User: The target is the molybdopterin synthase sulfur carrier subunit from Betaproteobacteria.

Target sequence (residues unprefixed): MPKINLRLFALLREQTGVDRESLQTSAQSVAALRAELVQRGGAWASLQESARFKAAINQTLAGEDHAIQDGDEVAFFPPVTGG

Starting antibody Fv (heavy chain H:, light chain L:, each numbered sequentially): VH: QVQLPESGPRLVKPSETLSLTCSVSGESINNDKYYWTWIRQHPGKGLEWIGNIDSSGITYYSPSLKTRLTISIDTSKNQFYLRLNSATAADTAVYYCARAINYYTDDLYSPEGIDVWGQGTTVTVSS VL: DIVMTQSPLSLPVTPGEPASISCRSSQSVESSNGMNILDWYLQKPGQSPQLLIYLEFLRFSGVPDRFSGSGSGTYFTLKISRVEAEDVGVYYCMQSLQSPYTFGQGTKVEIK

Structure prediction before any mutation:
Amino acid sequence: MPKINLRLFALLREQTGVDRESLQTSAQSVAALRAELVQRGGAWASLQESARFKAAINQTLAGEDHAIQDGDEVAFFPPVTGG
Amino acid sequence: QVQLPESGPRLVKPSETLSLTCSVSGESINNDKYYWTWIRQHPGKGLEWIGNIDSSGITYYSPSLKTRLTISIDTSKNQFYLRLNSATAADTAVYYCARAINYYTDDLYSPEGIDVWGQGTTVTVSS
Amino acid sequence: DIVMTQSPLSLPVTPGEPASISCRSSQSVESSNGMNILDWYLQKPGQSPQLLIYLEFLRFSGVPDRFSGSGSGTYFTLKISRVEAEDVGVYYCMQSLQSPYTFGQGTKVEIK
């Protein structure tokens, strides 16, 4: 199973208590990984709204269909409000 | 491919109005995904943001320039403009027009990243 | 105004070696959603600036993966894992959290 490095930001990091996590997963896309994490319950359930939390793979913005590979860094972060 | 050539007089006399046009090609300027931006770079110095305009004509100006500054847009010509009144030698710079993109399109929106820049035009304010 | 202070202002580099540029903001550049509104730009000799990094850490499309951004608090870093000759130019950080948007003074990277 691929092993990935998860990064969380902002409210998601605060509410889950997870900044970074090494994770073995069979998820092959951002959407699949999101669904797996949502199943953890609690604060993780907020990830089910993809509009509320965007994803990046290896520091590049990634869509829901973007593939996940062994060794990837996968980040979830909220949309930005301008000043 | 999107291009943003700047045009206008390269020499401006003190107290006169500095006036530039940015002609957008490769896409419509009438697009709420973007802000249309002016930035300048003084000789041997760094970059200074001047202001933004959206497709609806809403402007955001640098406070230091606001009293002399007008940015306007003409969607029918696919152009936006810079006017800076009462020019002084301190306004000598390379002027860039640019496109700022909003990377978030949901319920939230902000000017983020300036992803397309014009080639720049040098304006000298001198007698 | 949020003042952006870069260090170093001049950075001679050897191709193949890593390089690091720092940027400090005089106050928080964090949006209400907890993301830092902090970009990095490169102006190669004779060219217009080009976007490298946005939101502190996101690499713009087409930017090589040797470029990475990070930060903590009001301190931000751009790293080049292995400098190439084409990486010479002046690097700027910028905040656009609030008007006026402000740039750092620039860091000139050149081959020594």

Reply: All structures and outcomes here are a model's predictions, plausible but unmeasured.

User: Tell me whether L:glycine 34 to proline, L:tyrosine 54 to phenylalanine and L:phenylalanine 57 to glycine leave the antibody binding better or worse than the starting design.

Reply: Much worse, by prediction, with no reliable pose. In the starting design, CDR-L2's L:Phe57 packs against Phe9, Gln59, Ala75 and Phe77, while CDR-L1's L:Gly34 and framework L:Tyr54 only graze the target. Losing that ring is a plausible cause, though this trial cannot separate the edits.

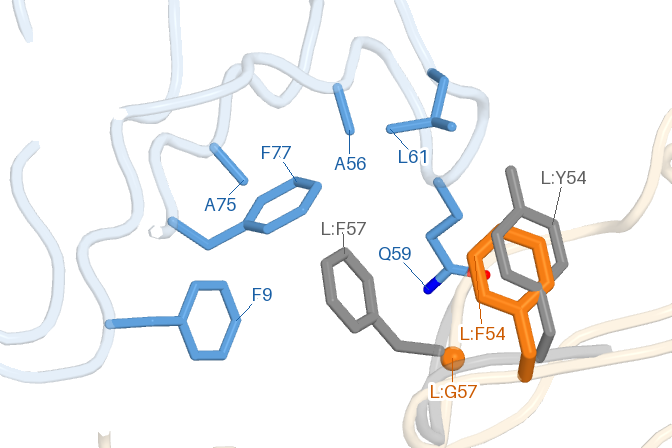
L:phenylalanine 57 to glycine and L:tyrosine 54 to phenylalanine near Phe9, Leu61 and Phe77, with old side chains gray, new ones orange and target residues blue. The close-ups each come from a single predicted structure, whose polar contacts are dashed; the text follows the consensus of the predictions, so the two can differ.

User: Would L:phenylalanine 57 to histidine alone hurt binding?

Reply: Yes, it's predicted to hurt badly, and no convincing pose emerges. Histidine keeps a ring but is smaller and more polar, which suggests that Phe9 and Phe77 need a hydrophobic partner.

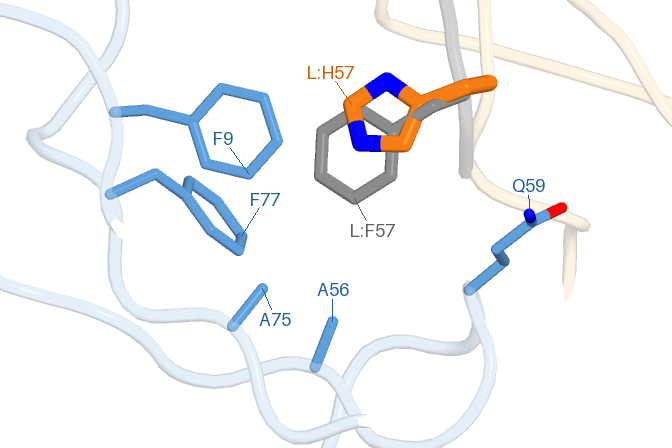
L:phenylalanine 57 to histidine beside Phe9 and Phe77.

User: Imagine a version with H:tyrosine 60 to serine, H:aspartate 106 to serine, H:tyrosine 109 to glutamate and L:isoleucine 37 to leucine. How would its affinity compare?

Reply: Predicted affinity is higher, and all four edits enter the current lead. In CDR-H3, H:Glu109 newly brushes Lys54, a complementary charge, while H:Ser106 gives up a faint touch on Pro79. CDR-L1's L:Leu37 packs on Val80 as isoleucine does, and CDR-H2's H:Ser60 makes no lasting contact. No single edit can take the credit.

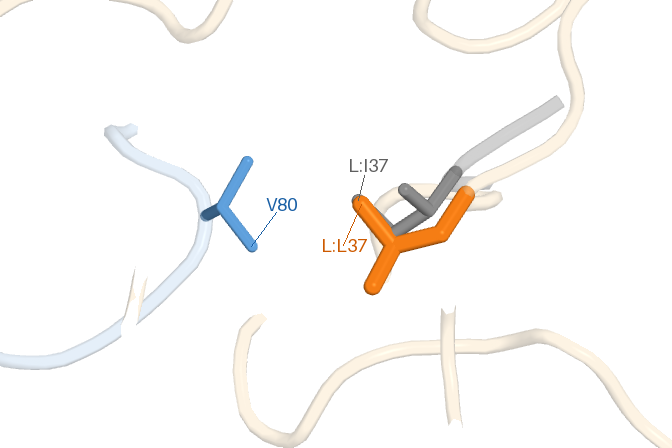
L:isoleucine 37 to leucine beside Val80.

User: Do H:serine 60 to tyrosine, L:serine 31 to alanine and L:leucine 97 to tyrosine leave affinity intact?

Reply: No, predicted affinity drops sharply. CDR-L1's L:Ser31 packs on Val80 and hydrogen-bonds to its backbone. Alanine, lacking the hydroxyl, does neither, and the pose shifts. Neither H:Tyr60 nor CDR-L3's L:Tyr97 engages the target, so the lost serine is the likeliest cause.

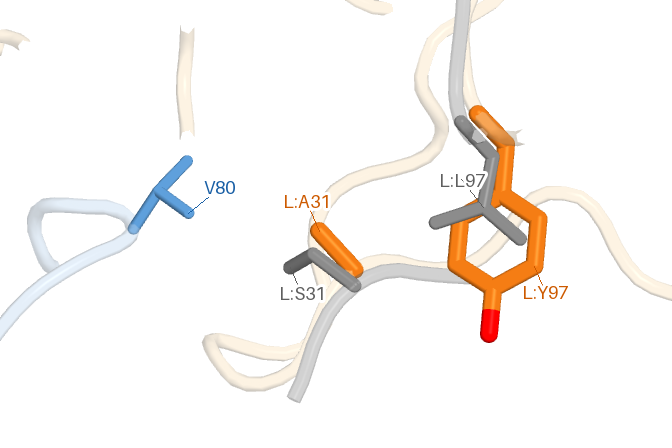
L:serine 31 to alanine and L:leucine 97 to tyrosine, shown with Val80.

User: Is binding better or worse than the current lead's with H:proline 111 to leucine, L:serine 31 to tyrosine and L:leucine 55 to methionine?

Reply: Worse, the model predicts. CDR-H3's H:Leu111 gains contact with Val80, and CDR-L2's L:Met55 retains it. L:Tyr31 packs there too but loses the backbone hydrogen bond, probably because its hydroxyl sits too far out. Extra packing apparently doesn't compensate.

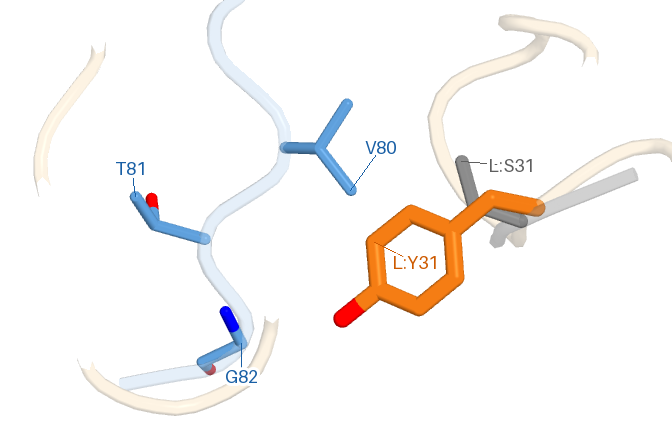
L:serine 31 to tyrosine beside Val80, Thr81 and Gly82.

User: Would L:leucine 58 to methionine weaken the interaction?

Reply: Yes, a large loss is predicted, with no dependable pose. CDR-L2's L:Leu58 rests against Phe77. Methionine is also hydrophobic but longer and more flexible, so shape seems to matter here.

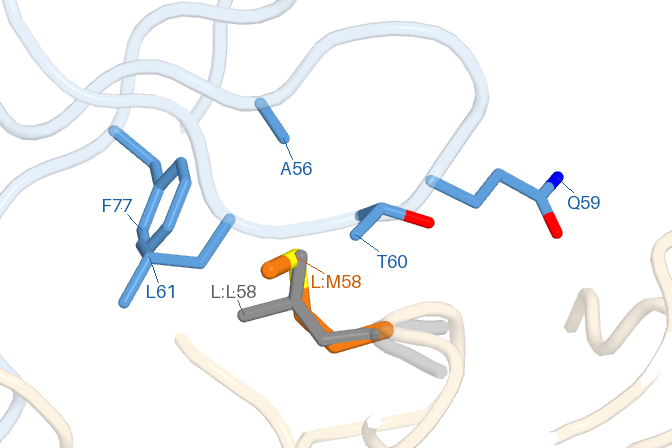
L:leucine 58 to methionine near Gln59, Leu61 and Phe77.

User: Suppose the current lead takes H:tyrosine 103 to leucine, H:threonine 105 to serine and L:leucine 58 to isoleucine. How does affinity compare?

Reply: Computed affinity is lower. In CDR-H3, H:Leu103 keeps Val80 and reaches Gly82 but loses the tyrosine's backbone hydrogen bond with Thr81, while H:Ser105 grazes Pro79 instead of Thr81. L:Ile58 still meets Phe77, but L:Phe57 no longer does. These losses may outweigh new contacts elsewhere, including a salt bridge from H:Glu112 to Lys54.

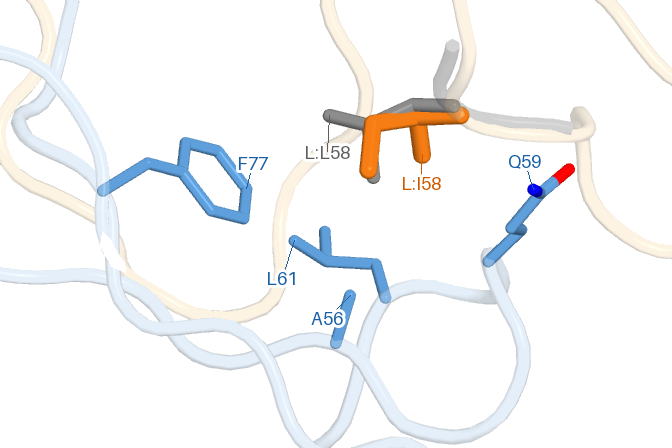
L:leucine 58 to isoleucine near Gln59, Leu61 and Phe77.

User: Does L:arginine 59 to glutamine preserve affinity?

Reply: No, modelled affinity falls. CDR-L2's L:Arg59 hydrogen-bonds to Gln59, Thr60 and the backbone of Asn58. Glutamine retains the backbone-to-backbone bond with Gln59 and packs against it, but the other bonds go. Arginine's reach and multiple donors probably suit this polar loop.

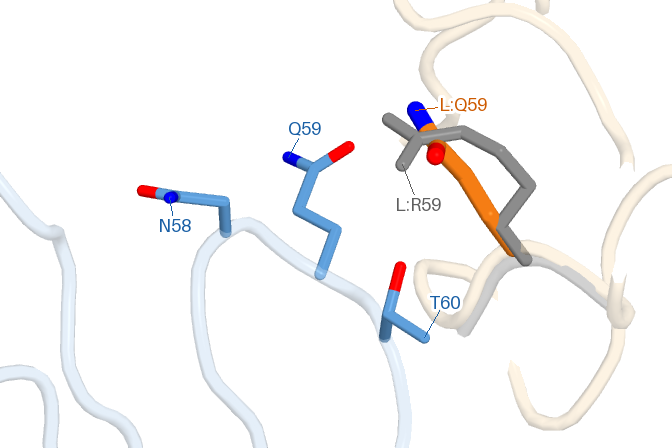
L:arginine 59 to glutamine beside the target's Asn58, Gln59 and Thr60.

User: Tell me whether H:threonine 105 to leucine, H:glutamate 109 to aspartate, H:serine 110 to methionine and L:leucine 58 to lysine leave the antibody holding the target more or less tightly than the current lead does.

Reply: Far less tightly in the prediction, with no trustworthy pose. The three CDR-H3 residues being replaced only skim Thr81, Lys54 and Leu61, respectively. Putting a charge where L:Leu58 meets Phe77 is a likely problem, though it isn't isolated.

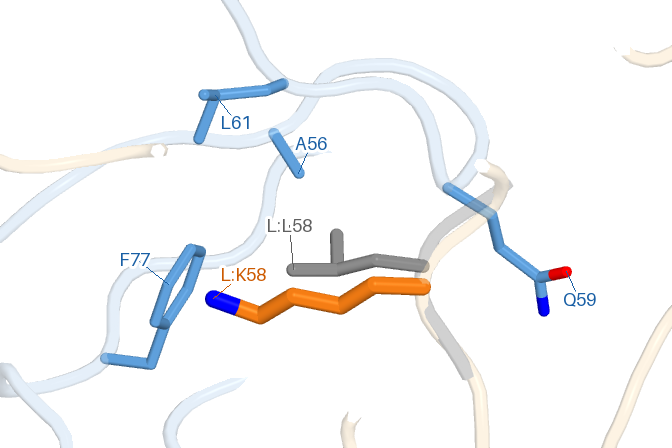
L:leucine 58 to lysine near Leu61 and Phe77, with the variant laid onto the earlier design's pose.

User: Would H:threonine 105 to serine, L:asparagine 33 to valine and L:leucine 58 to methionine hurt?

Reply: Yes, they're predicted to hurt considerably. CDR-L1's L:Asn33 hydrogen-bonds to the Pro79 backbone, whereas valine only packs on Pro78 and Val80. H:Ser105 makes no lasting contact, and H:Leu108 leaves Pro79. L:Met58 spreads across Ala56, Gln59, Thr60, Leu61 and Phe77, so touching more residues need not mean a better design.

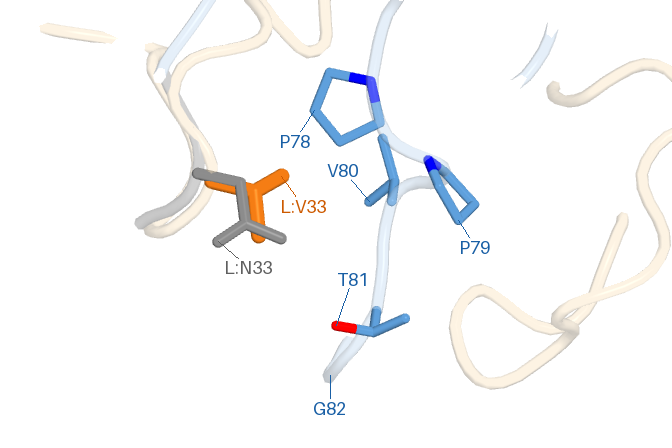
L:asparagine 33 to valine near Pro78, Pro79 and Val80.

User: Picture L:asparagine 33 to valine, L:leucine 37 to tryptophan and L:phenylalanine 57 to glycine together. Where does affinity land?

Reply: Far below the current lead's, by prediction, and the pose is uncertain. These edits remove a side chain that bonds to Pro79, add bulk by Val80 and strip the ring from Phe9 and Phe77. Any of them could be responsible.

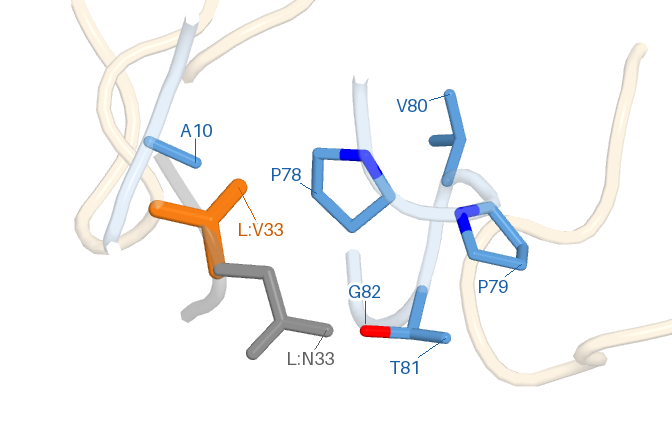
L:asparagine 33 to valine near Ala10, Pro79 and Val80.

User: Does H:aspartate 115 to alanine leave affinity intact?

Reply: No, predicted affinity actually rises substantially, making this the current lead. Neither side chain at this CDR-H3 position steadily touches the target. Yet L:Asn33 gains a backbone-to-backbone hydrogen bond with Leu11, and L:Met35 gains packing on Ala10. Removing the charge may let the loops settle differently, but the contacts don't show how.

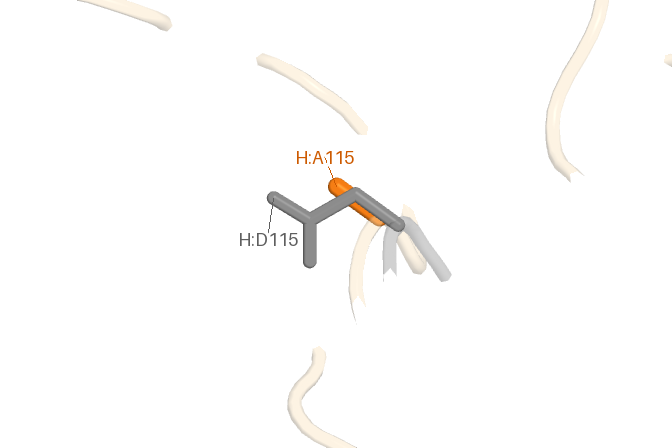
H:aspartate 115 to alanine, with no target residue close enough to draw.

User: Is binding better or worse with H:tyrosine 104 to aspartate, H:glutamate 109 to proline, L:valine 29 to leucine and L:leucine 37 to isoleucine?

Reply: Neither; predicted binding is about equal, so the current lead stays. In CDR-H3, H:Asp104 loses a marginal contact with Thr81, and H:Pro109 still grazes Lys54, suggesting that glutamate's charge isn't essential. In CDR-L1, L:Leu29 stays off the target and L:Ile37 keeps the Val80 packing.

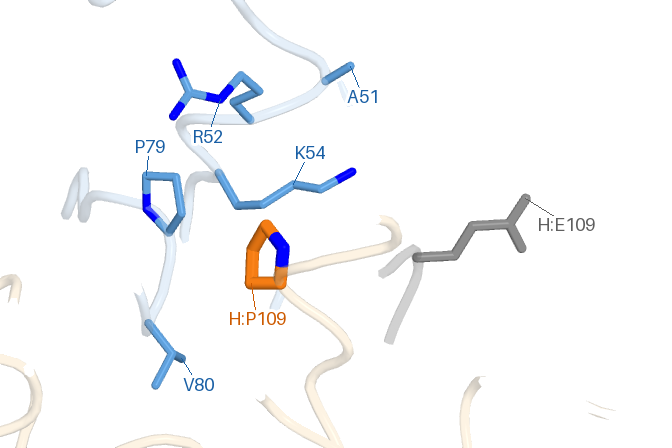
H:glutamate 109 to proline near Arg52, Lys54 and Pro79, with the old binder laid onto the new pose.

User: Would H:isoleucine 114 to valine, L:glutamate 30 to glutamine and L:phenylalanine 60 to tyrosine harm binding?

Reply: No, the model expects no real effect, and they aren't kept. These are conservative edits in CDR-H3, CDR-L1 and CDR-L2, with no persistent target contact before or after.

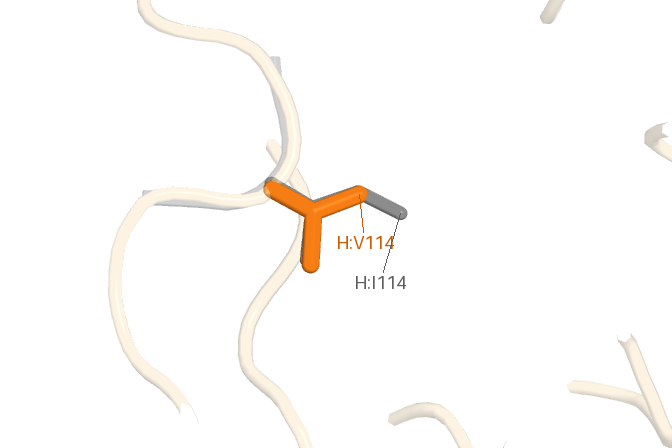
H:isoleucine 114 to valine, with no target residue within drawing range.

User: Imagine a version with H:serine 110 to glycine, L:serine 31 to isoleucine and L:serine 32 to aspartate. How would its affinity compare?

Reply: Much lower, as modelled. L:Ile31 packs on Val80 without serine's hydrogen bond. L:Asp32 trades light contact with Val80, Thr81 and Gly82 for a brush with Leu11, while H:Gly110 still skims Leu61. H:Tyr103 also loses its bond with Thr81, and L:Met35 leaves Val80, suggesting a loosened hold on the target's tail.

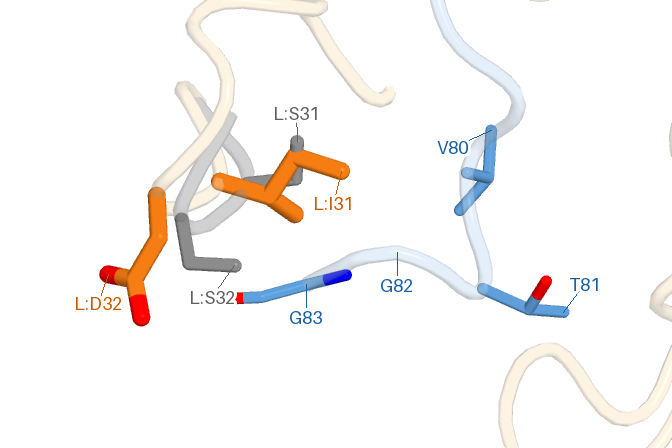
L:serine 31 to isoleucine and L:serine 32 to aspartate near Val80, Thr81 and Gly82.

User: Is affinity intact after H:alanine 100 to isoleucine, H:glycine 113 to aspartate and H:isoleucine 114 to valine?

Reply: Predicted affinity increases, and all three edits join the current lead. None of these CDR-H3 positions steadily contacts the target, before or after, but H:Leu108 and H:Pro111 now pack on Leu61. The loop may be reshaped, though no edit is isolated.

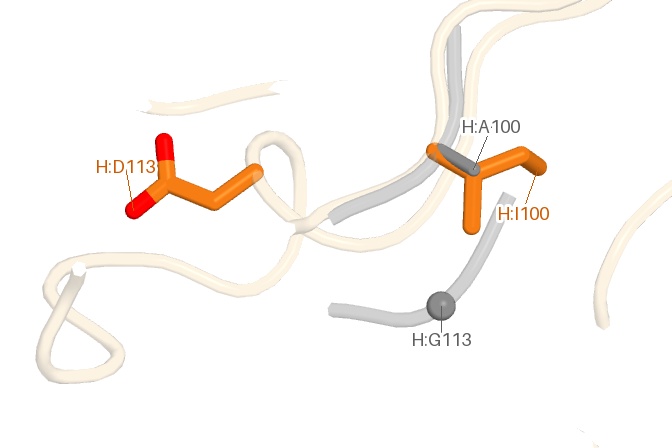
H:alanine 100 to isoleucine and H:glycine 113 to aspartate, with no target residue near enough to show.

User: Which design is best overall?

Reply: That last one, which has a confidently modelled interface and is predicted to bind far better than the start. It carries H:Ser60, H:Ile100, H:Ser106, H:Glu109, H:Asp113, H:Val114, H:Ala115 and L:Leu37.

Final sequence: VH: QVQLPESGPRLVKPSETLSLTCSVSGESINNDKYYWTWIRQHPGKGLEWIGNIDSSGITSYSPSLKTRLTISIDTSKNQFYLRLNSATAADTAVYYCARIINYYTSDLESPEDVAVWGQGTTVTVSS VL: DIVMTQSPLSLPVTPGEPASISCRSSQSVESSNGMNLLDWYLQKPGQSPQLLIYLEFLRFSGVPDRFSGSGSGTYFTLKISRVEAEDVGVYYCMQSLQSPYTFGQGTKVEIK

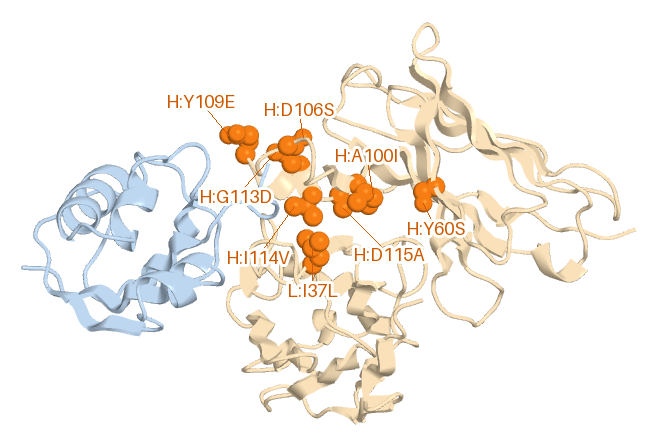
The whole final complex, with the target pale blue, the binder pale orange and side chains that differ from the start as orange spheres.

User: What does this target want from a binder?

Reply: The predictions favor well-fitted hydrophobic side chains: L:Phe57 against Phe9 and Phe77, L:Leu58 against Phe77, and L:Met35, L:Leu55, H:Tyr103 and leucine or isoleucine at L:37 around Val80. They also favor hydrogen bonds to exposed backbone, from L:Ser31 to Val80, L:Asn33 to Pro79 and L:Arg59 to Asn58. CDR-H3 adds packing on Leu61 and Thr81, plus a possibly dispensable salt bridge from H:Glu109 to Lys54.

They disfavor a smaller or more polar residue at L:57, methionine at L:58 and glutamine at L:59. Every replacement of L:Ser31 or L:Asn33 also fares worse, though always alongside other edits. The room for predicted improvement lies mainly in CDR-H3 positions off the interface, most clearly with alanine in place of H:Asp115.